Side-chain changes in a minibinder against a GNAT family N-acetyltransferase

Target, a GNAT family N-acetyltransferase from Lachnospiraceae: MLRRLHLKDAEFMLEWMHDSHINSMFNVNFESFLIEDARNFILNSFDEKNHHFAVVDENDEYLGTISLKNISLKDRNAEYAVVLRKKAHGTGVSNLATREILDYAFNTLKLERVYLNVLEENMRARAFYEKMGFTQEGVFKKHKYIRGSFQDLFWFGILKESYEDGN

Starting binder, 76 residues: SEAARQALINQAKNQLGVVEDDEEILYAARYFVRKNGFDPSEAGIQRVADYFKKMHEALKAGDYDEYYRLGNELLQ

Co-folded model of the target and the binder:
């Protein structure tokens, strides 16, 4: 399900990078990315603080990117992020990919906690993360200004202990 | 410095983990040269690419001693 990103994934990554429904959730101006920008993103996809993986189907076709960001081996935590191509939505791919990266985080990187944030309005994502075993840890009030209004940013986390008990 | 050299060898390792063939290895070599301020001439890029090809083969074989030996030689 997960592998390292490869340069061949770049053209598929541009699909979501140029999709305004998806790219509006990120601070990076992905809409402006050319193929070279996507290739350079892939070349920088693994360093001490950031591990980005490809989510793939049975034919090794790119379905999305799932990531641990801001990895702190000292504090043993990291930030989770995921973006999937529309064809992978509603297929159970996000569930399998999330379980696989949490296993990597807790058992390979020996982390204690994985966290994420989601906009208040994104009820589907909040329900998904709760189903995966994340719990709400906090709210940053009026943290984003989107489409002419302020929105709260919800923070969720999962502890290694809780993950192991739920599996 | 030793720390700076090791950081560059680790950067190369991560970049070589996302390439498959000689064309992609050459692309990674050009990027490495540009990012780190090495000789941007065709000869300078080709020198890095030749090392990257051998380093990539060493990584695929799980021969990490050879990988680091080649990386240190490249960056002397």
């Amino acid at each position: 399900m997960l592998r390292r990103l490869h340069l061949k994934d770049a053209e598929f990554m541009l699909e979501w990078m140029h999709d305004s429904h998806i790219n509006s959730m990120f601070n990076v101006n992905f809409e402006s990315f050319l193929i070279e920008d996507a290739r350079n993103f892939i070349l920088n996809s693994f360093d001490e603080k950031n591990h980005h993986f490809a989510v793939v189907d049975e034919n090794d076709e790119y379905l999305g990117t799932i990531s641990l960001k801001n990895i702190s081996l000292k504090d043993r935590n990291a930030e989770y992020a995921v973006v999937l191509r529309k064809k992978a939505h509603g297929t159970g791919v996000s569930n399998l990919a999330t379980r696989e990266i949490l296993d990597y985080a807790f058992n390979t990187l020996k982390l204690e906690r994985v966290y994420l944030n989601v906009l208040e309005e994104n009820m589907r994502a909040r329900a998904f993360y709760e189903k995966m075993g994340f719990t709400q840890e906090g709210v940053f009030k009026k943290h984003k200004y989107i489409r002419g209004s302020f929105q709260d940013l919800f923070w969720f986390g999962i502890l290694k202990e809780s993950y192991e008990d739920g599996n | 410095s030793e720390a700076a050299r090791q950081a560059l060898i680790n950067q190369a390792k991560n970049q070589l983990g996302v390439v498959e063939d000689d064309e992609e290895i050459l692309y990674a070599a050009r990027y490495f040269v540009r990012k780190n301020g090495f000789d941007p001439s065709e000869a300078g890029i080709q020198r890095v690419a030749d090392y990257f090809k051998k380093m990539h083969e060493a990584l695929k074989a799980g021969d990490y001693d050879e990988y680091y030996r080649l990386g240190n030689e490249l960056l002397q």

The site joins two stretches of the target: R4 to K8, where a loop enters a helix, and a helical face running from E36 to N44, with F46 in the loop beyond. The binder meets them with helix 1, helix 2 and the connecting loop. Every structure and outcome here reflects a computer model's view of the interface, and none comes from an experiment.

Each candidate is made from, and compared with, the best design so far, called the template. All changes are in the binder.

1. Q: N14 in helix 1 hydrogen bonds with target R4 and F46 and rests against F46, while E24 in helix 2 touches target L7. Is N14D with E24L predicted to enhance affinity, reduce it or leave it alone?

A: To reduce it greatly. The model cannot place this candidate reliably, so its contacts are unknown. Aspartate lacks asparagine's hydrogen bond donor, which may cost the link to the F46 backbone, but E24L could also contribute.

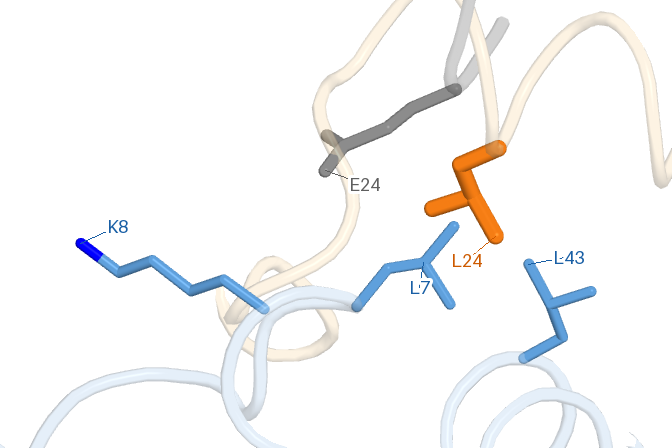
E24L is overlaid on the template's pose near target L7, K8 and L43, with the old side chain gray, the new one orange and target residues blue. The close-ups each come from a single predicted structure, whose polar contacts are dashed; a bond that most other predictions lack is treated as absent in the text.

2. Q: G17 in helix 1 only brushes target R4, L5 and H6, and V19 in the loop leans on target L7. Should I expect G17T with V19I to boost binding?

A: No, expect a steep decline. No dependable bound structure emerges. Both changes add bulk where the helix gives way to the loop, which might distort that turn.

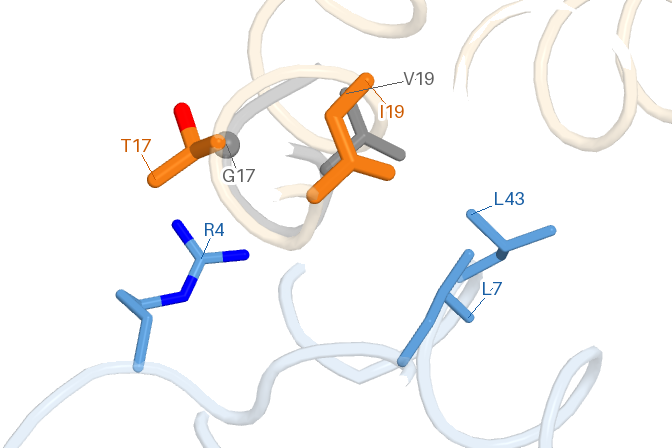
G17T and V19I are shown with target R4, L7 and L43.

3. Q: E20 in the loop hydrogen bonds to target H6, and A28 in helix 2 grazes target L43. Should the candidate with E20K and A28G bind worse than the template, or better?

A: Far worse, by prediction. Its position on the target is uncertain. Reversing the charge near target H6 and K8 may be unfavorable, and glycine may loosen helix 2.

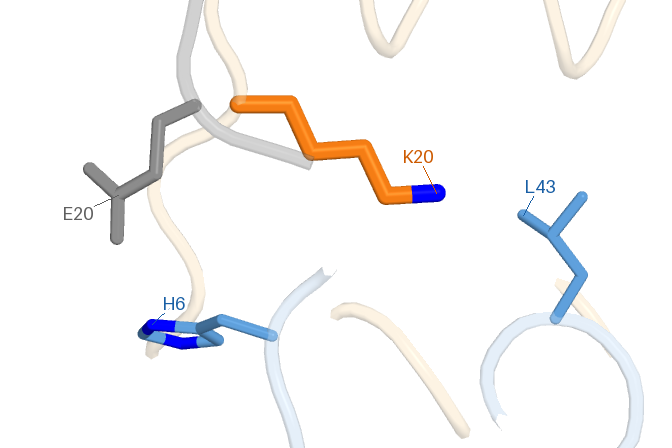
E20K is overlaid on the template's pose with target H6 and L43.

4. Q: A28 has only that light contact with target L43, and R34, also in helix 2, has no consistent partner on the target. What is the predicted effect of A28L with R34E on binding?

A: Negative, and strongly so. There is no trustworthy complex to explain why, and added bulk cannot be separated from reversed charge.

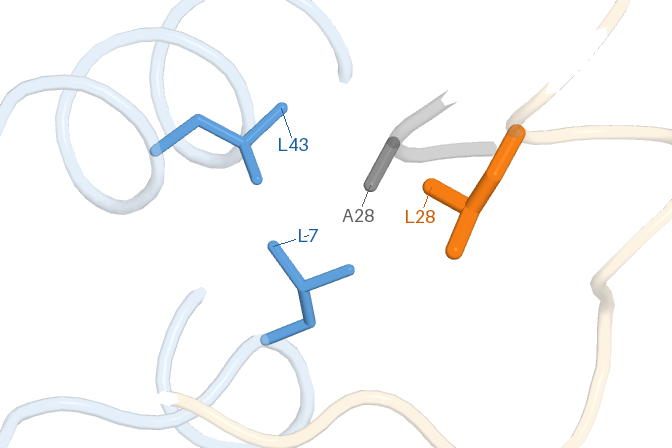
A28L is overlaid on the template's pose with target L7 and L43.

5. Q: G17 skims target R4 to H6, while V18 in helix 1 nestles against target L5, I42 and L43 and shares a backbone hydrogen bond with L7. How would you categorise G17K with V18T for predicted affinity?

A: Strongly affinity-reducing. The model settles on no clear arrangement. Lysine may be repelled by target R4, and threonine brings a hydroxyl to a nonpolar patch, but this pair isolates neither effect.

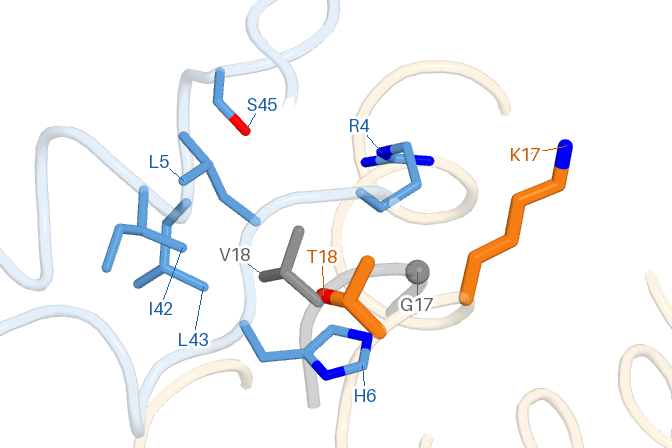
V18T and G17K are overlaid on the template's pose near target R4, L5, I42 and L43.

6. Q: G17 still lies lightly beside target R4 to H6, and E24 against target L7. Should I expect G17H with E24D to strengthen binding?

A: Yes, a boost is predicted, and both changes enter the template. H17 makes little contact, and D24 keeps the touch on L7. Binder V18 replaces V19 in packing against L7, while binder E20 now lies against target K8 and forms a salt bridge with it. A small rearrangement of the loop may explain the gain, though neither change can take the credit alone.

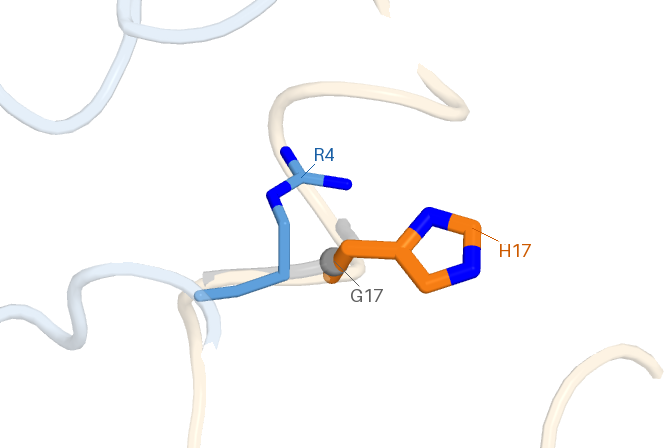
G17H is shown beside target R4.

7. Q: E20 touches target H6 and pairs with K8. Y27 in helix 2 lies across target E36, R39 and L43, hydrogen bonding to N40 and the E36 backbone. Should E20P with Y27K bind better or worse than the template?

A: It is expected to bind much worse. No reliable placement is found. Proline cannot form the salt bridge and restricts the loop, while lysine would put a positive charge near target R39. Either could be responsible.

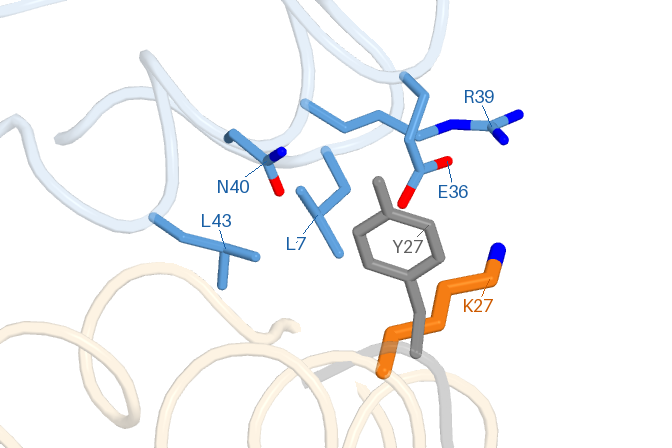
Y27K is shown with target L7, E36, R39, N40 and L43.

8. Q: V18 contacts target L5, L7, I42 and L43, whereas binder P40, in a loop, makes no lasting contact. What do V18T and P40A do to predicted binding?

A: Positive, so both are carried forward. T18 retains target L5, I42 and the backbone bond to L7 but stops packing against L7 and L43. Binder H17 settles onto target R4, and binder Y27 loses its bond to target E36. These contacts do not clearly explain the gain. Since threonine is acceptable here, candidate 5 may have suffered from G17K or from its different template.

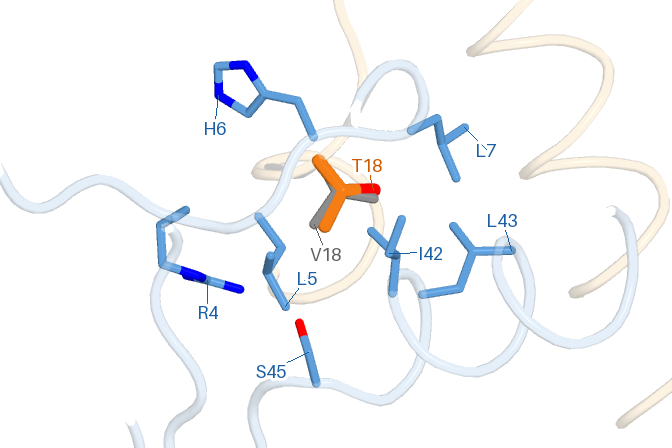
V18T is shown among target L5, L7, I42 and L43.

9. Q: D24 touches target L7, and Y31 in helix 2 covers target N40, L43 and N44, with a hydrogen bond to N44. Is D24E with Y31V predicted to be affinity-enhancing, affinity-reducing or neutral?

A: Affinity-reducing, by a wide margin. E24 still meets L7, but V31 reaches only L43. Binder V19 regains target L7, while binder E20 stops packing against target H6 and K8. Valine is probably too short to replace the ring, and restoring E24 may undo the earlier loop adjustment.

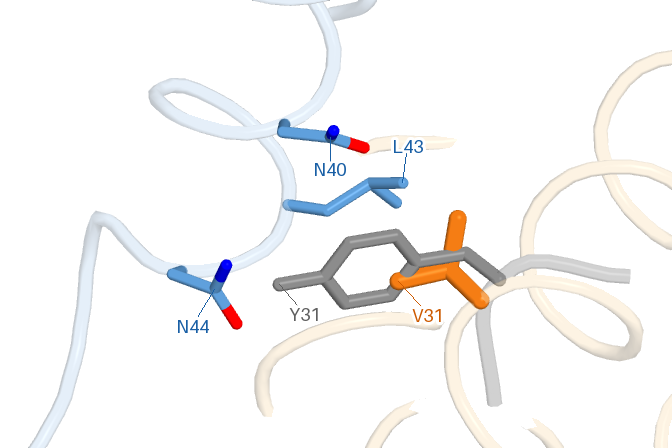
Y31V is shown with target N40, L43 and N44.

10. Q: Y27 rests on target R39 and L43 and hydrogen bonds to N40, while A28 scarcely reaches L43. Should I expect a boost in binding from Y27K with A28L?

A: No, expect a large drop. L28 does reach target L43, but K27 keeps only R39, bringing two positive charges together. Target N44 loses its packing with binder Y31 and its hydrogen bond with binder K35. Repulsion and the missing ring plausibly outweigh the new leucine contact.

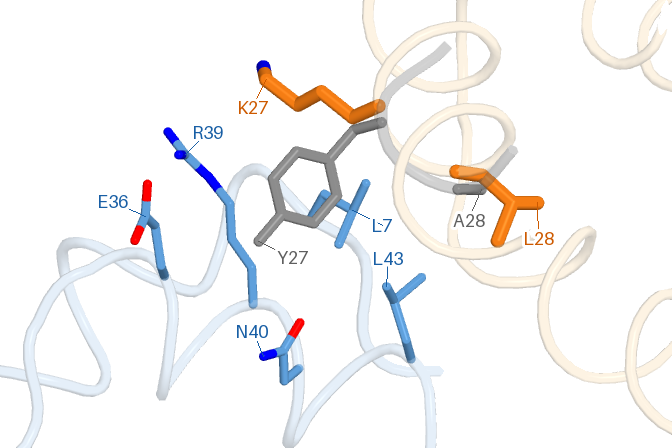
Y27K and A28L are shown with target E36, R39, N40 and L43.

11. Q: H17 leans on target R4, and T18 sits against target L5 and I42. Should H17M with T18M bind worse than the template, about the same or better?

A: Much worse, the model predicts. M17 keeps R4, and M18 adds target L43 and F46 while holding the backbone bond to L7. Binder Y27 gains target L7, and binder Y31 stops packing against target N44. The contacts do not account for so large a loss, although methionine may be too long for position 18.

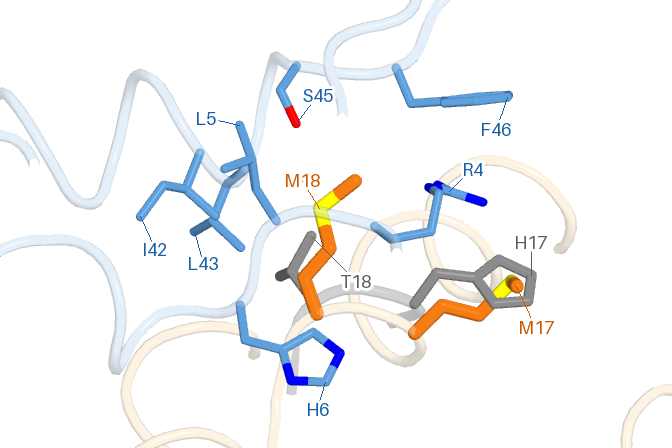
T18M and H17M are shown with target R4, L5, I42, L43 and F46.

12. Q: A28 sits just at the edge of target L43, and K35 in helix 2 hydrogen bonds to target N44. What is the expected effect of A28L with K35L on binding?

A: Negative. L28 contacts L43, and binder Y27 gains packing and a hydrogen bond with target E36. However, L35 finds no stable partner, and binder Y31 no longer lies against N44. That packing also disappears in candidate 10, suggesting that leucine at 28 nudges helix 2 away from N44.

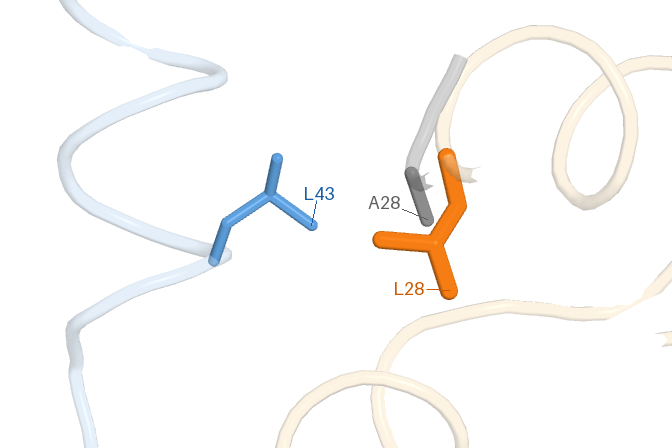
A28L is shown beside target L43.

13. Q: A28 lies near target L43, and Y31 spans target N40, L43 and N44, hydrogen bonding to the last. How would you categorise A28P with Y31F for predicted affinity?

A: Sharply affinity-reducing. The model offers no convincing complex. Proline probably disrupts helix 2, so the cost of removing the tyrosine hydroxyl cannot be judged separately.

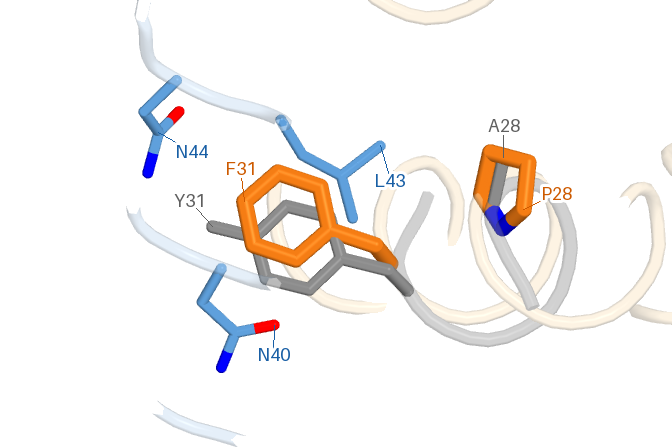
Y31F and A28P are shown with target N40, L43 and N44.

14. Q: Q15 in helix 1 touches target L43, and T18 meets target L5 and I42. Should I expect Q15M with T18M to improve binding?

A: No, expect a decline. M15 keeps L43, M18 extends to target L43, S45 and F46, and binder Y27 bonds to the backbone of target E36. Both candidates with M18 gain contacts yet fare worse, which suggests crowding, though each carries a second change.

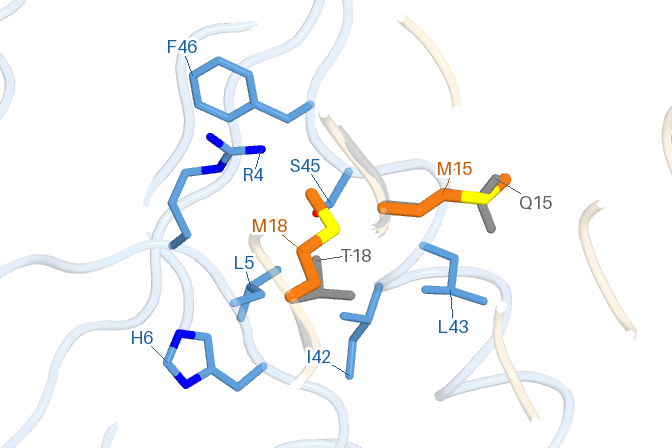
T18M and Q15M are shown with target L5, I42, L43, S45 and F46.

15. Q: Q15 rests on target L43, and K35 hydrogen bonds to target N44. Should Q15H with K35L bind better or worse than the template?

A: It is predicted to bind far worse. H15 still touches L43, while L35 gives up the N44 bond. That loss may contribute, but the contacts leave the size of the decline unexplained.

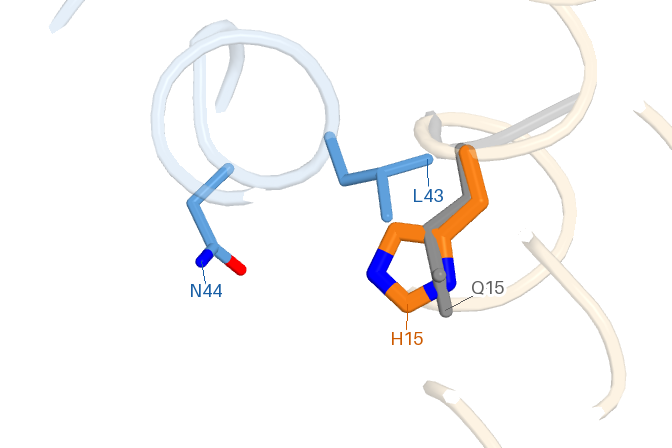
Q15H is shown with target L43 and N44.

16. Q: Q15 and Y27 both contact target L43, and Y27 also lies on target R39 and hydrogen bonds to N40. What is the predicted effect of Q15F with Y27F on binding?

A: Positive, and both changes are kept. F15 stays on L43, while F27 gives up the N40 bond and spreads over target L7, E36, R39 and L43. Binder K35 loses its bond to target N44, so that bond appears dispensable. More nonpolar cover around L43 is a likely reason for the gain, with each ring's share unknown.

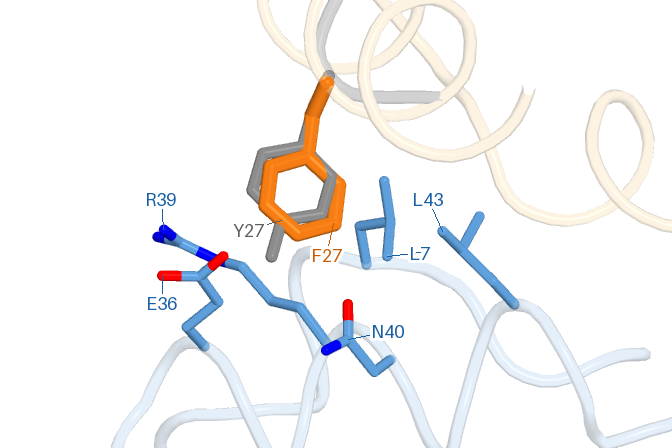
Y27F is shown with target L7, E36, R39, N40 and L43.

The best design overall is candidate 16, which carries Q15F, G17H, V18T, E24D, Y27F and P40A. It is predicted to bind far better than the starting binder, and its interface is modelled with confidence.

Final sequence: SEAARQALINQAKNFLHTVEDDEDILFAARYFVRKNGFDASEAGIQRVADYFKKMHEALKAGDYDEYYRLGNELLQ

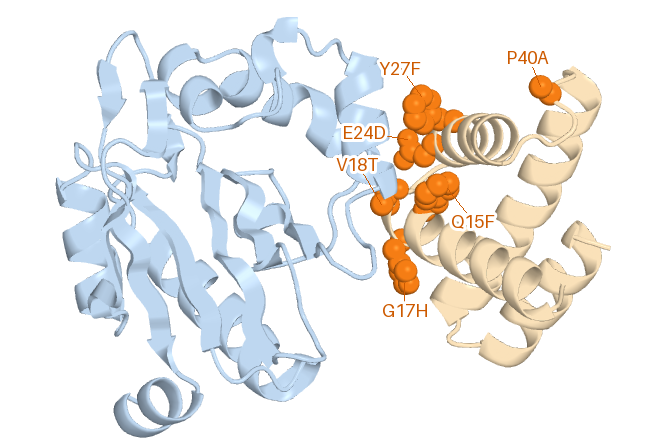
The whole final complex is shown with the target pale blue, the binder pale orange and the side chains that differ from the start as orange spheres.

What does this target want from a binder? The predictions favor aromatic side chains around target L43: phenylalanine at binder positions 15 and 27, and tyrosine at 31, which also hydrogen bonds to target N44. In helix 1, they favor keeping N14 to link target R4 and F46, with histidine at 17 against R4. Position 18 appears to suit a compact residue such as threonine, which meets target L5 and I42 while its backbone bonds to L7. The favored designs also pair binder E20 with target H6 and K8, and place the short D24 beside target L7.

The predictions argue against lysine at binder positions 17, 20 and 27, all near basic target residues, as well as methionine at 18 and valine at 31. They also favor leaving binder A28 and K35 alone, since every candidate replacing either fares worse. Because all changes come in pairs, these preferences for single positions remain inferences.